# An Antibody Fv on a Two-Helix Face: A Study in Recognition

The target was a DUF3240 domain-containing protein from Zeimonas, in the stretch shown here, which may be one domain of the whole.

Target sequence: MTQGRTDIVLTLVAPAALEEPLVDLLLAMPELAGGFTSSPADGHGTRVPLVGADENVRGRGKRVRIEIALASAALSTLLDAIRQAMPAAPIHFWTMPILDFGSLQ

The binder was an antibody Fv, a VH and a VL domain, numbered sequentially along each chain as shown.

Starting design, the first reference: VH: QVQLVQSGAEVKKPGASVKVSCKASGYTFTSDLISWVRQAPGQGLEWMGWIIRSIGFTSYNQKLQGRVTMTTDTSTSTAYMELRSLRSDDTAVYYCAREPYRGSREVVYWGQGTLVTVSS VL: DIVMTQSPDSLAVSLGERATINCKSSQSHSSDYDLVILVTWYQQKPGQPPKLLIYWTSNRASGVPDRFSGSGSGTDFTLTISSLQAEDVAVYYCQSYVGLTRTFGQGTKLEIK

This is the structural model for those sequences.
Amino acid sequence: MTQGRTDIVLTLVAPAALEEPLVDLLLAMPELAGGFTSSPADGHGTRVPLVGADENVRGRGKRVRIEIALASAALSTLLDAIRQAMPAAPIHFWTMPILDFGSLQ
Amino acid sequence: QVQLVQSGAEVKKPGASVKVSCKASGYTFTSDLISWVRQAPGQGLEWMGWIIRSIGFTSYNQKLQGRVTMTTDTSTSTAYMELRSLRSDDTAVYYCAREPYRGSREVVYWGQGTLVTVSS
Amino acid sequence: DIVMTQSPDSLAVSLGERATINCKSSQSHSSDYDLVILVTWYQQKPGQPPKLLIYWTSNRASGVPDRFSGSGSGTDFTLTISSLQAEDVAVYYCQSYVGLTRTFGQGTKLEIK
Repeated sequence: MTQGRTDIVLTLVAPAALEEPLVDLLLAMPELAGGFTSSPADGHGTRVPLVGADENVRGRGKRVRIEIALASAALSTLLDAIRQAMPAAPIHFWTMPILDFGSLQ
Repeated sequence: QVQLVQSGAEVKKPGASVKVSCKASGYTFTSDLISWVRQAPGQGLEWMGWIIRSIGFTSYNQKLQGRVTMTTDTSTSTAYMELRSLRSDDTAVYYCAREPYRGSREVVYWGQGTLVTVSS
Repeated sequence: DIVMTQSPDSLAVSLGERATINCKSSQSHSSDYDLVILVTWYQQKPGQPPKLLIYWTSNRASGVPDRFSGSGSGTDFTLTISSLQAEDVAVYYCQSYVGLTRTFGQGTKLEIK
């Protein structure tokens, strides 16, 4: 616990093509990130964007999941930056509380 | 080896515009954050803004309100900075810089600088 | 708006002695959490572009000698050169990161006494 309590995980689900720009944006704001990971995901169900914005069949449903550990007070600053950078992108997010955060070693 | 090569010196009159180019060589230019920094003669460094080249997203120094535009051309691996409505106090060396690359956060590459002189 | 103020504006130090340059932020942009302002230090010699010395407050960049170190937290940051060498004569700048913006300090000129 060094510089503000890392107390939430922000999960972003975005089109796979946006992985690199999202990572670039997060790395430009290192003071907000406690750490983050990305993983591929397939989008299903009610959280998947409607076809109207779909680019082509090959890209449909392919997503990236980015999970960011951060201080809850920094959340609005981070979300605002993402909105400014990618205002039309179909990015979904949610947060979950972290009960404990640390490193085993 | 990564290099950032900037366009040559320019002399402009007040009220004109200048567009400085910054060409990357040695590697792909599609996912990097490029900053622009200027330095008036005998003065310190002033951050002008940055661009995420892959999506064209920019953040500008608000003191340059409405006068600066940063763009990229990925087909030529070139970033551009345009400053409009030039004034004599815009005389400076203009630098582009690649902010820390993802796998090499401890390295920043700078262009050689472009002198822009604004005089009547 | 954040302002980064360096002190002193200029500094003369004898070879082999310690040089200390301070950088102070006008304020944190958020008082609701302990947001860290991260500071990057640059060295600039005449006629050259800046060179990265220290990133994220305390990490030495690749190829930077061990005599350079950075420290600080909150609003107060320090660059230290433990044993000044002749090639360290330069102007030194701090730069802050706050969200989408960057801000340079005004610079500190370092000379050999």

The site lay on two helical stretches of the target, one around Glu20 to Ala28 and the other around Ala73 to Ala85, with the loop from Met29 to Leu32 beside them. It mixed nonpolar side chains (Leu25, Leu27, Ala81) with acidic ones (Glu20, Asp24, Glu31). In the starting model, VH covered the helices with Ile52, Ile55, Phe57 and Arg102, while VL reached the loop and the second helix, largely through CDR-L1 and CDR-L3. Nothing here was measured: the structures were predicted, and the binding outcomes were judged from scores of those predicted interfaces.

## CDR-H2 and CDR-H3 over the helices

The first variant combined two VH replacements, Phe57Ser in CDR-H2 and Arg102Tyr in CDR-H3. Our model suggested that the pair hindered recognition of the target. In the reference, Phe57 packed on the target's Leu25, Gln84 and Ala85, while Arg102 formed salt bridges with Glu20 and Asp24. The variant's interface was not modelled with confidence, so its new contacts cannot be read. Serine is too small and polar to replace the aromatic packing, a likely handicap, but the pair does not show how the loss divided between the two positions.

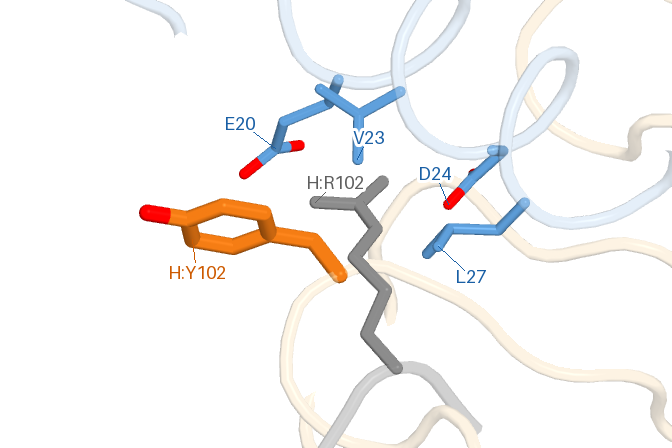
VH Arg102Tyr in close-up, with the old side chain in gray, the new one in orange and the target's Glu20, Val23, Asp24 and Leu27 in blue. In every panel, a dashed line is a polar contact in that particular model; the description keeps to bonds found in a majority of the models.

The next variant carried VH Phe57Arg alone. Its predicted affinity trailed that of the reference. The aromatic ring that had rested on Leu25, Gln84 and Ala85 gave way to a long, charged side chain, and again no reliable arrangement emerged. A plausible reason is that a positive charge is poorly suited to a spot lined in part by nonpolar Leu25 and Ala85.

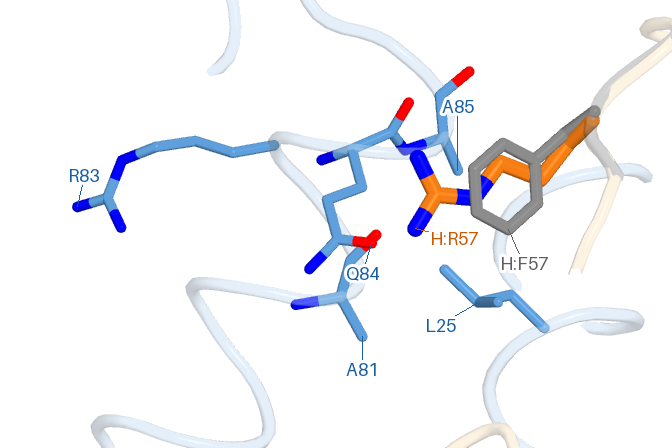
VH Phe57Arg laid onto the earlier design's pose, near the target's Leu25, Ala81, Arg83, Gln84 and Ala85.

## The rim of CDR-H3 and the VL loops

VH Arg105Leu, in CDR-H3, gave a variant predicted to associate with the target as readily as the reference. Arg105 had only grazed the target's Leu27, and Leu105 made no lasting contact. Elsewhere, VH Ser54 gained a hydrogen bond to Asp24, while VH Ile55 lost its packing on Met86 and VL Tyr33 its packing on Ala74. With so little resting on Arg105, its removal probably cost little.

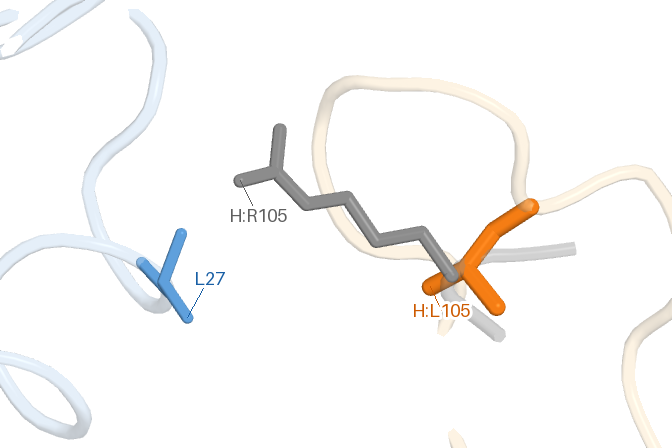
VH Arg105Leu in close-up, with the target's Leu27.

VL Leu35Phe, in CDR-L1, was placed level with the reference by the computed ranking. Leu35 had packed on the target's Glu31 and Leu32; the bulkier Phe35 held no steady contact. The prediction therefore did not depend on that packing, although the contacts do not show what made up for it.

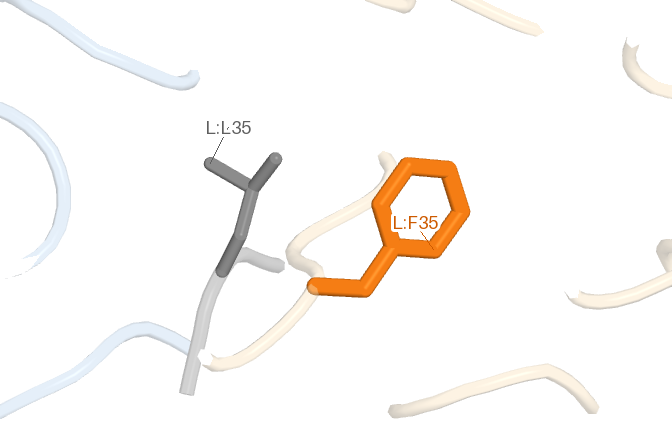
VL Leu35Phe, with the old binder laid onto the new pose; no target residue lies close enough to be drawn.

With VL Tyr97Leu, in CDR-L3, the binder was expected to bind the target just as before. Tyr97 had packed on the target's Pro30, and Leu97 did the same. Both side chains can offer nonpolar surface to a proline, which may be why the exchange was tolerated. VH Ser54 again gained its hydrogen bond to Asp24 as VH Ile55 lost Met86.

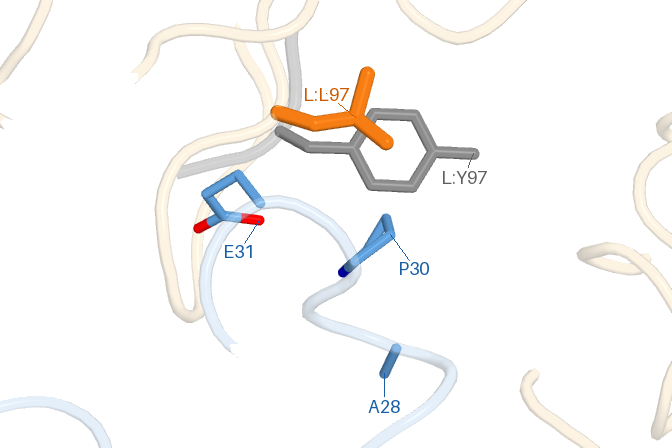
VL Tyr97Leu in close-up, with the target's Ala28, Pro30 and Glu31.

## The acidic patch and its nonpolar neighbors

VH Ser31Val, in CDR-H1, was predicted to keep the affinity of the reference. Ser31 had lightly touched the target's Glu20 and Asp24, whereas Val31 packed on Asp24. VH Ser54 also bonded to Asp24, but VH Ile55 lost Met86, VH Arg102 lost Val23 and VL Tyr33 lost Ala74. These gains and losses may have roughly offset one another.

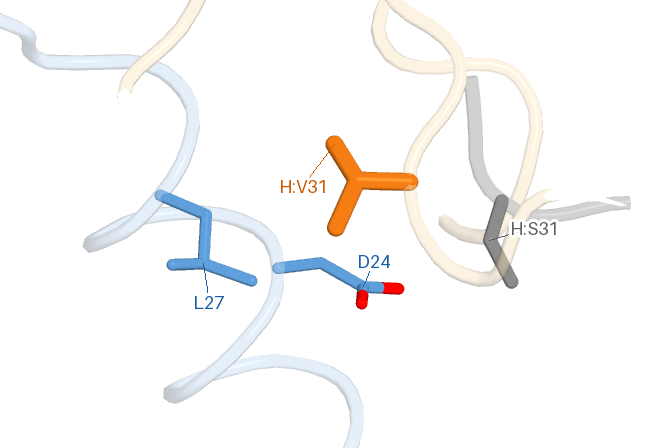
VH Ser31Val, with the old binder laid onto the new pose, near the target's Asp24 and Leu27.

VH Arg102His tested the salt-bridging position in CDR-H3 by itself. Our model suggested that it did not affect recognition of the target. His102 kept the packing on Leu27 but lost the salt bridges to Glu20 and Asp24 and the packing on Glu20 and Val23. VL Tyr33 also let go of Ala74. Opposite charges had met here, yet the prediction did not hinge on them; the contacts alone do not say why.

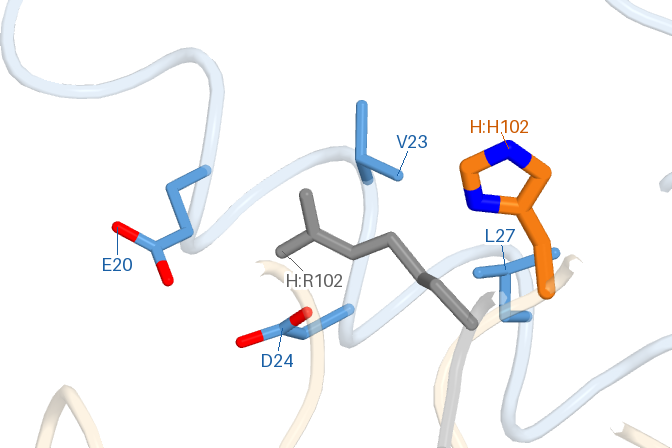
VH Arg102His in close-up, with the target's Glu20, Val23, Asp24 and Leu27.

Another variant paired VH Ile55Thr, in CDR-H2, with VL Leu100Arg, in CDR-L3. Its predicted affinity fell far below that of the reference. Ile55 had packed on the target's Pro21 and Met86, and Leu100 on Met29 and Ala81. Both replacements put polar or charged groups where nonpolar side chains had packed, a probable source of trouble. The new interface was not confidently modelled, and the pair alone does not separate the two effects.

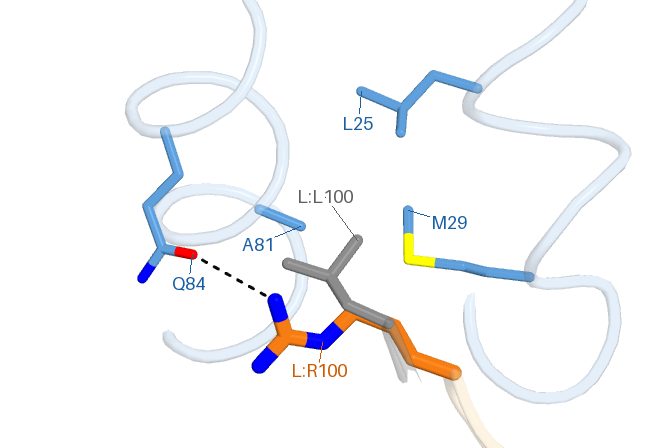
VL Leu100Arg in close-up, with the target's Leu25, Met29, Ala81 and Gln84.

VH Asp32Gln, in CDR-H1, and VH Arg102Gln, in CDR-H3, came together in one variant, which was predicted to associate as readily as the reference. Asp32 had barely met the target's Asp24, while Gln32 packed on it. Gln102 gave up the salt bridges and instead packed on Gly34, with its side chain hydrogen-bonded to that residue's backbone. VH Ser54 gained Asp24 and VH Ile55 lost Met86. Removing a negative charge beside Asp24 may have helped offset the lost salt bridges, though the pair leaves this unproven.

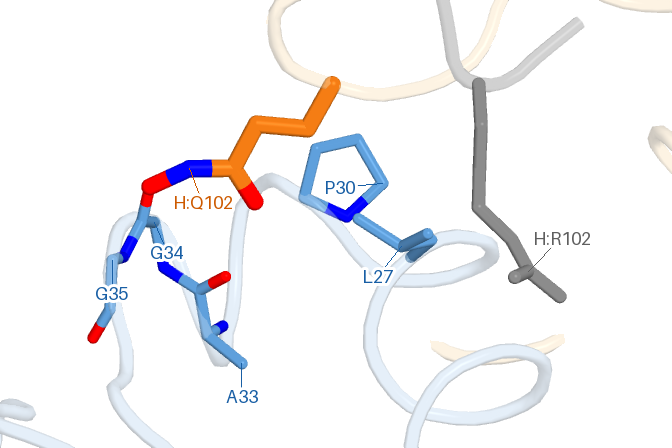
VH Arg102Gln, with the old binder laid onto the new pose, near the target's Leu27, Pro30, Ala33, Gly34 and Gly35.

## Ile55 and the tip of CDR-H3

VH Ile55Thr then appeared on its own, and the computed ranking placed it below the reference. The isoleucine's packing on the target's Pro21 and Met86 was replaced by an arrangement too uncertain to interpret. Threonine is smaller and more polar, so it probably filled this nonpolar spot less well. The drop was plain, but not as large as when VL Leu100Arg accompanied it, which hints that the arginine did further harm.

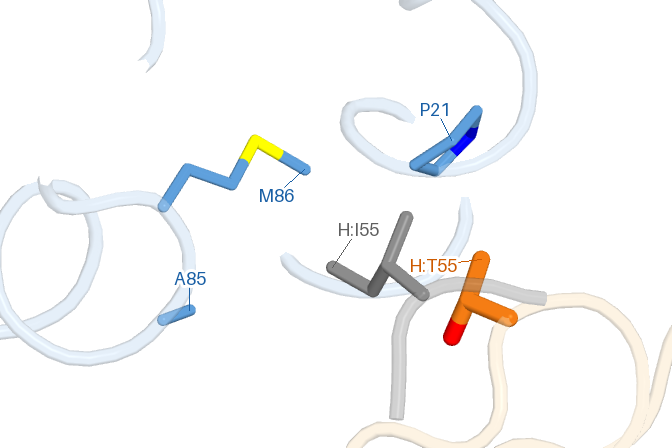
VH Ile55Thr in close-up, with the target's Pro21, Ala85 and Met86.

VH Tyr101Leu changed a CDR-H3 residue that had made no steady contact with the target. With it, the binder was predicted to bind far more avidly, and this variant became the reference. The pose shifted, and Leu101 packed on Asp24, Leu27 and Ala28. VH Ile52 reached Ala28, VH Ser54 bonded to Asp24, and the side chain of VH Arg105 bonded to the backbone of Leu27. The costs were VH Ile55's packing on Met86, VL Tyr33's on Ala74 and VL Val36's on Gln3. A likely contributor is the nonpolar leucine meeting nonpolar Leu27 and Ala28.

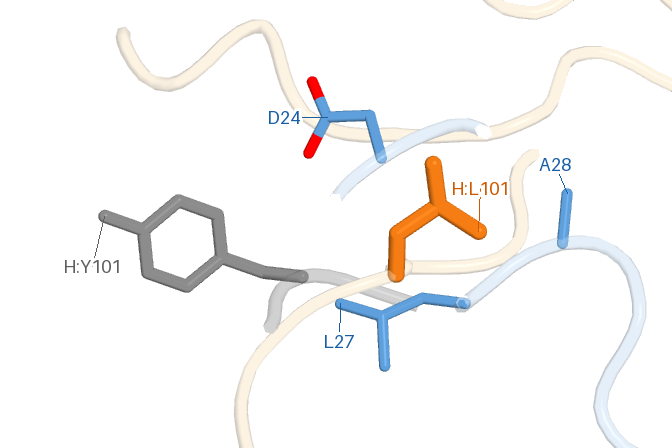
VH Tyr101Leu in close-up, with the target's Asp24, Leu27 and Ala28.

## The VL flank and the base of CDR-H3

VL Thr57Asp, in CDR-L2, was predicted to gain affinity for the target over the new reference, and it was carried forward. Neither Thr57 nor Asp57 held a steady contact. Elsewhere in VL, Leu35 packed on the target's Ala73, Ile37 packed on Gln3, and the backbone of Gly74 hydrogen-bonded to Gln3. How a distant aspartate would bring this about is not clear from the contacts.

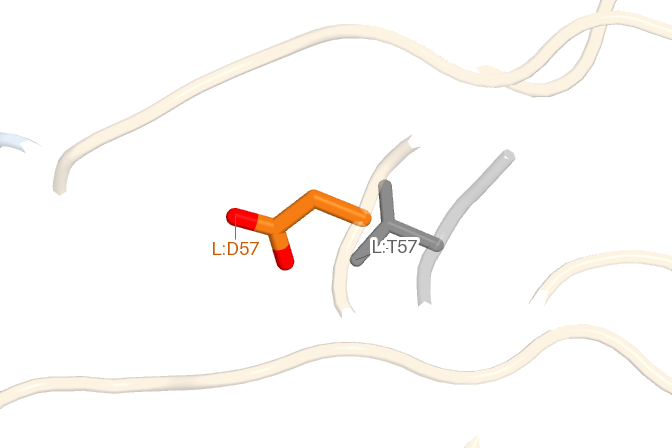
VL Thr57Asp in close-up; no target residue lies close enough to be drawn.

VL Val98Phe, in CDR-L3, was modelled as leaving recognition of the target unaffected. Val98 had only brushed the target's Glu31, and Phe98 did likewise. The added aromatic bulk found no new partner, while VL Ile37 lost its packing on Gln3.

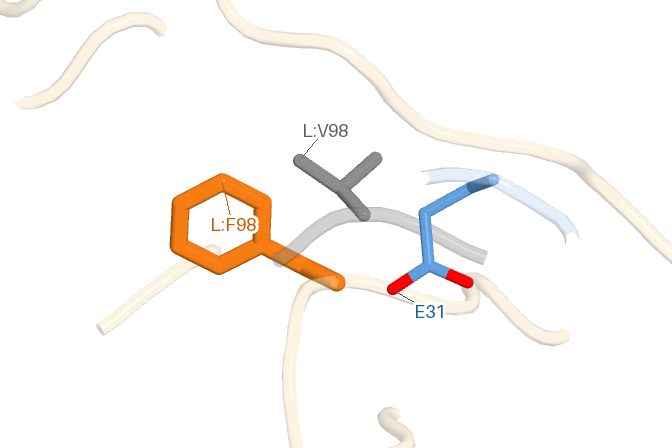
VL Val98Phe in close-up, with the target's Glu31.

VH Glu99Arg, in CDR-H3, was joined by VL Tyr97Leu, in CDR-L3. The predicted affinity of this variant exceeded that of the reference, and both replacements were kept. Glu99 had made no steady contact; Arg99 lightly touched the target's Leu27, Ala28 and Pro30. Leu97 preserved the tyrosine's packing on Pro30 and Glu31. Two hydrogen bonds disappeared, from VH Arg105 to Leu27 and from VL Gly74 to Gln3. Exchanging a negative for a positive charge near an acidic site may have helped. Tyr97Leu had been neutral on the starting design, but Glu99Arg was not tried alone, so the credit remains unassigned.

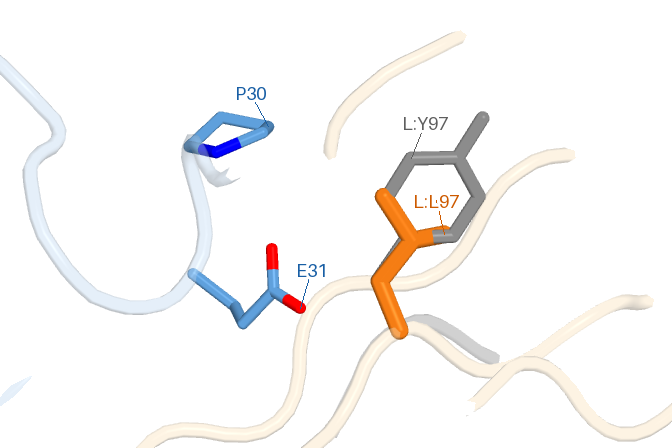
VL Tyr97Leu in close-up, with the target's Pro30 and Glu31.

VH Val108Ile, at the far end of CDR-H3, was placed level with the reference by the computed ranking. Neither side chain held a steady contact with the target. The replacement merely exchanged one nonpolar residue for a slightly larger one, away from the interface.

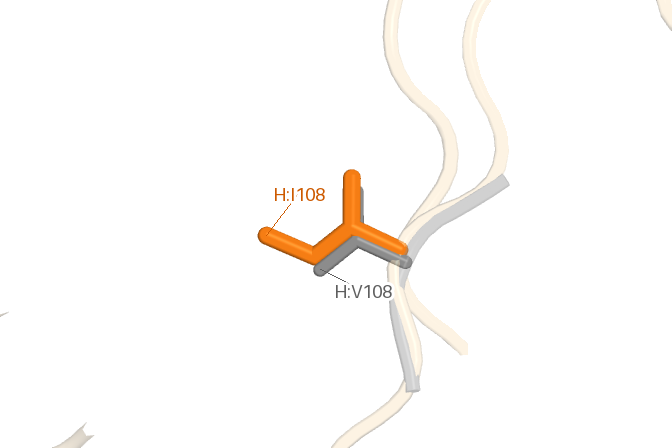
VH Val108Ile in close-up; no target residue lies close enough to be drawn.

With VL Tyr33Asn, in CDR-L1, the binder was expected to bind just as before. Tyr33 no longer had a steady contact in this reference, while the backbone of Asn33 hydrogen-bonded to the target's Gln3. That single added bond did not noticeably move the prediction.

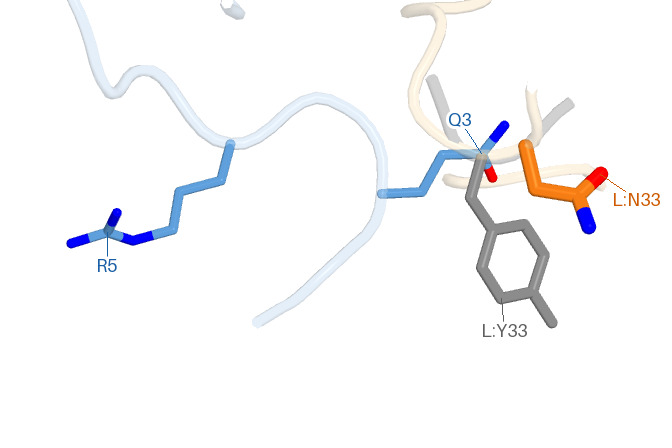
VL Tyr33Asn in close-up, with the target's Gln3 and Arg5.

The best design overall was therefore the reference carrying VH Glu99Arg and Tyr101Leu with VL Thr57Asp and Tyr97Leu. It was predicted to bind far better than the starting design, through a confidently modelled interface.

Final design: VH: QVQLVQSGAEVKKPGASVKVSCKASGYTFTSDLISWVRQAPGQGLEWMGWIIRSIGFTSYNQKLQGRVTMTTDTSTSTAYMELRSLRSDDTAVYYCARRPLRGSREVVYWGQGTLVTVSS VL: DIVMTQSPDSLAVSLGERATINCKSSQSHSSDYDLVILVTWYQQKPGQPPKLLIYWDSNRASGVPDRFSGSGSGTDFTLTISSLQAEDVAVYYCQSLVGLTRTFGQGTKLEIK

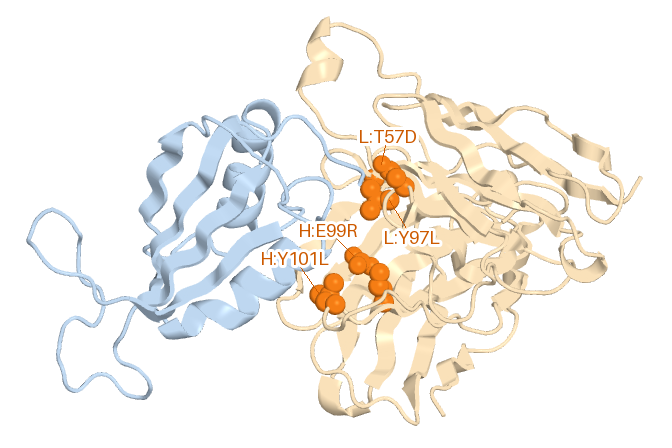
The whole final complex, with the target in pale blue, the binder in pale orange and the side chains that differ from the start as orange spheres.

## What this target wants from a binder

The predictions favor nonpolar side chains over the helices. In VH, Phe57 should stay aromatic against Leu25, Ala81, Gln84 and Ala85: arginine was unfavorable there, and serine fared poorly in company with Arg102Tyr. Ile55 should stay nonpolar against Pro21 and Leu25, since threonine alone weakened the prediction; its contact with Met86 proved dispensable. Leu101 is favored against Leu27 and Ala28.

The acidic patch accepts basic or hydrogen-bonding partners. In the final model, VH Arg102 paired with Glu20 and Asp24, and VH Ser31 and Ser54 bonded to Asp24. Yet histidine at 102 was tolerated, as was glutamine alongside Asp32Gln, so this charge is useful rather than proven essential. Arginine at VH 99 is promising, but was seen only together with VL Tyr97Leu.

On the VL side, a nonpolar residue at 97 suits Pro30, with tyrosine and leucine similar when compared alone. Leu100 is best left nonpolar beside Met29 and Ala81, although the warning against arginine comes from a paired variant. Aspartate at VL 57 is favored for reasons the contacts do not reveal.

Above all, the predictions advise against placing charged or polar groups where Phe57 and Ile55 pack. They also show that filling an unused position near the helices, as Leu101 did, can matter more than adjusting residues at the rim.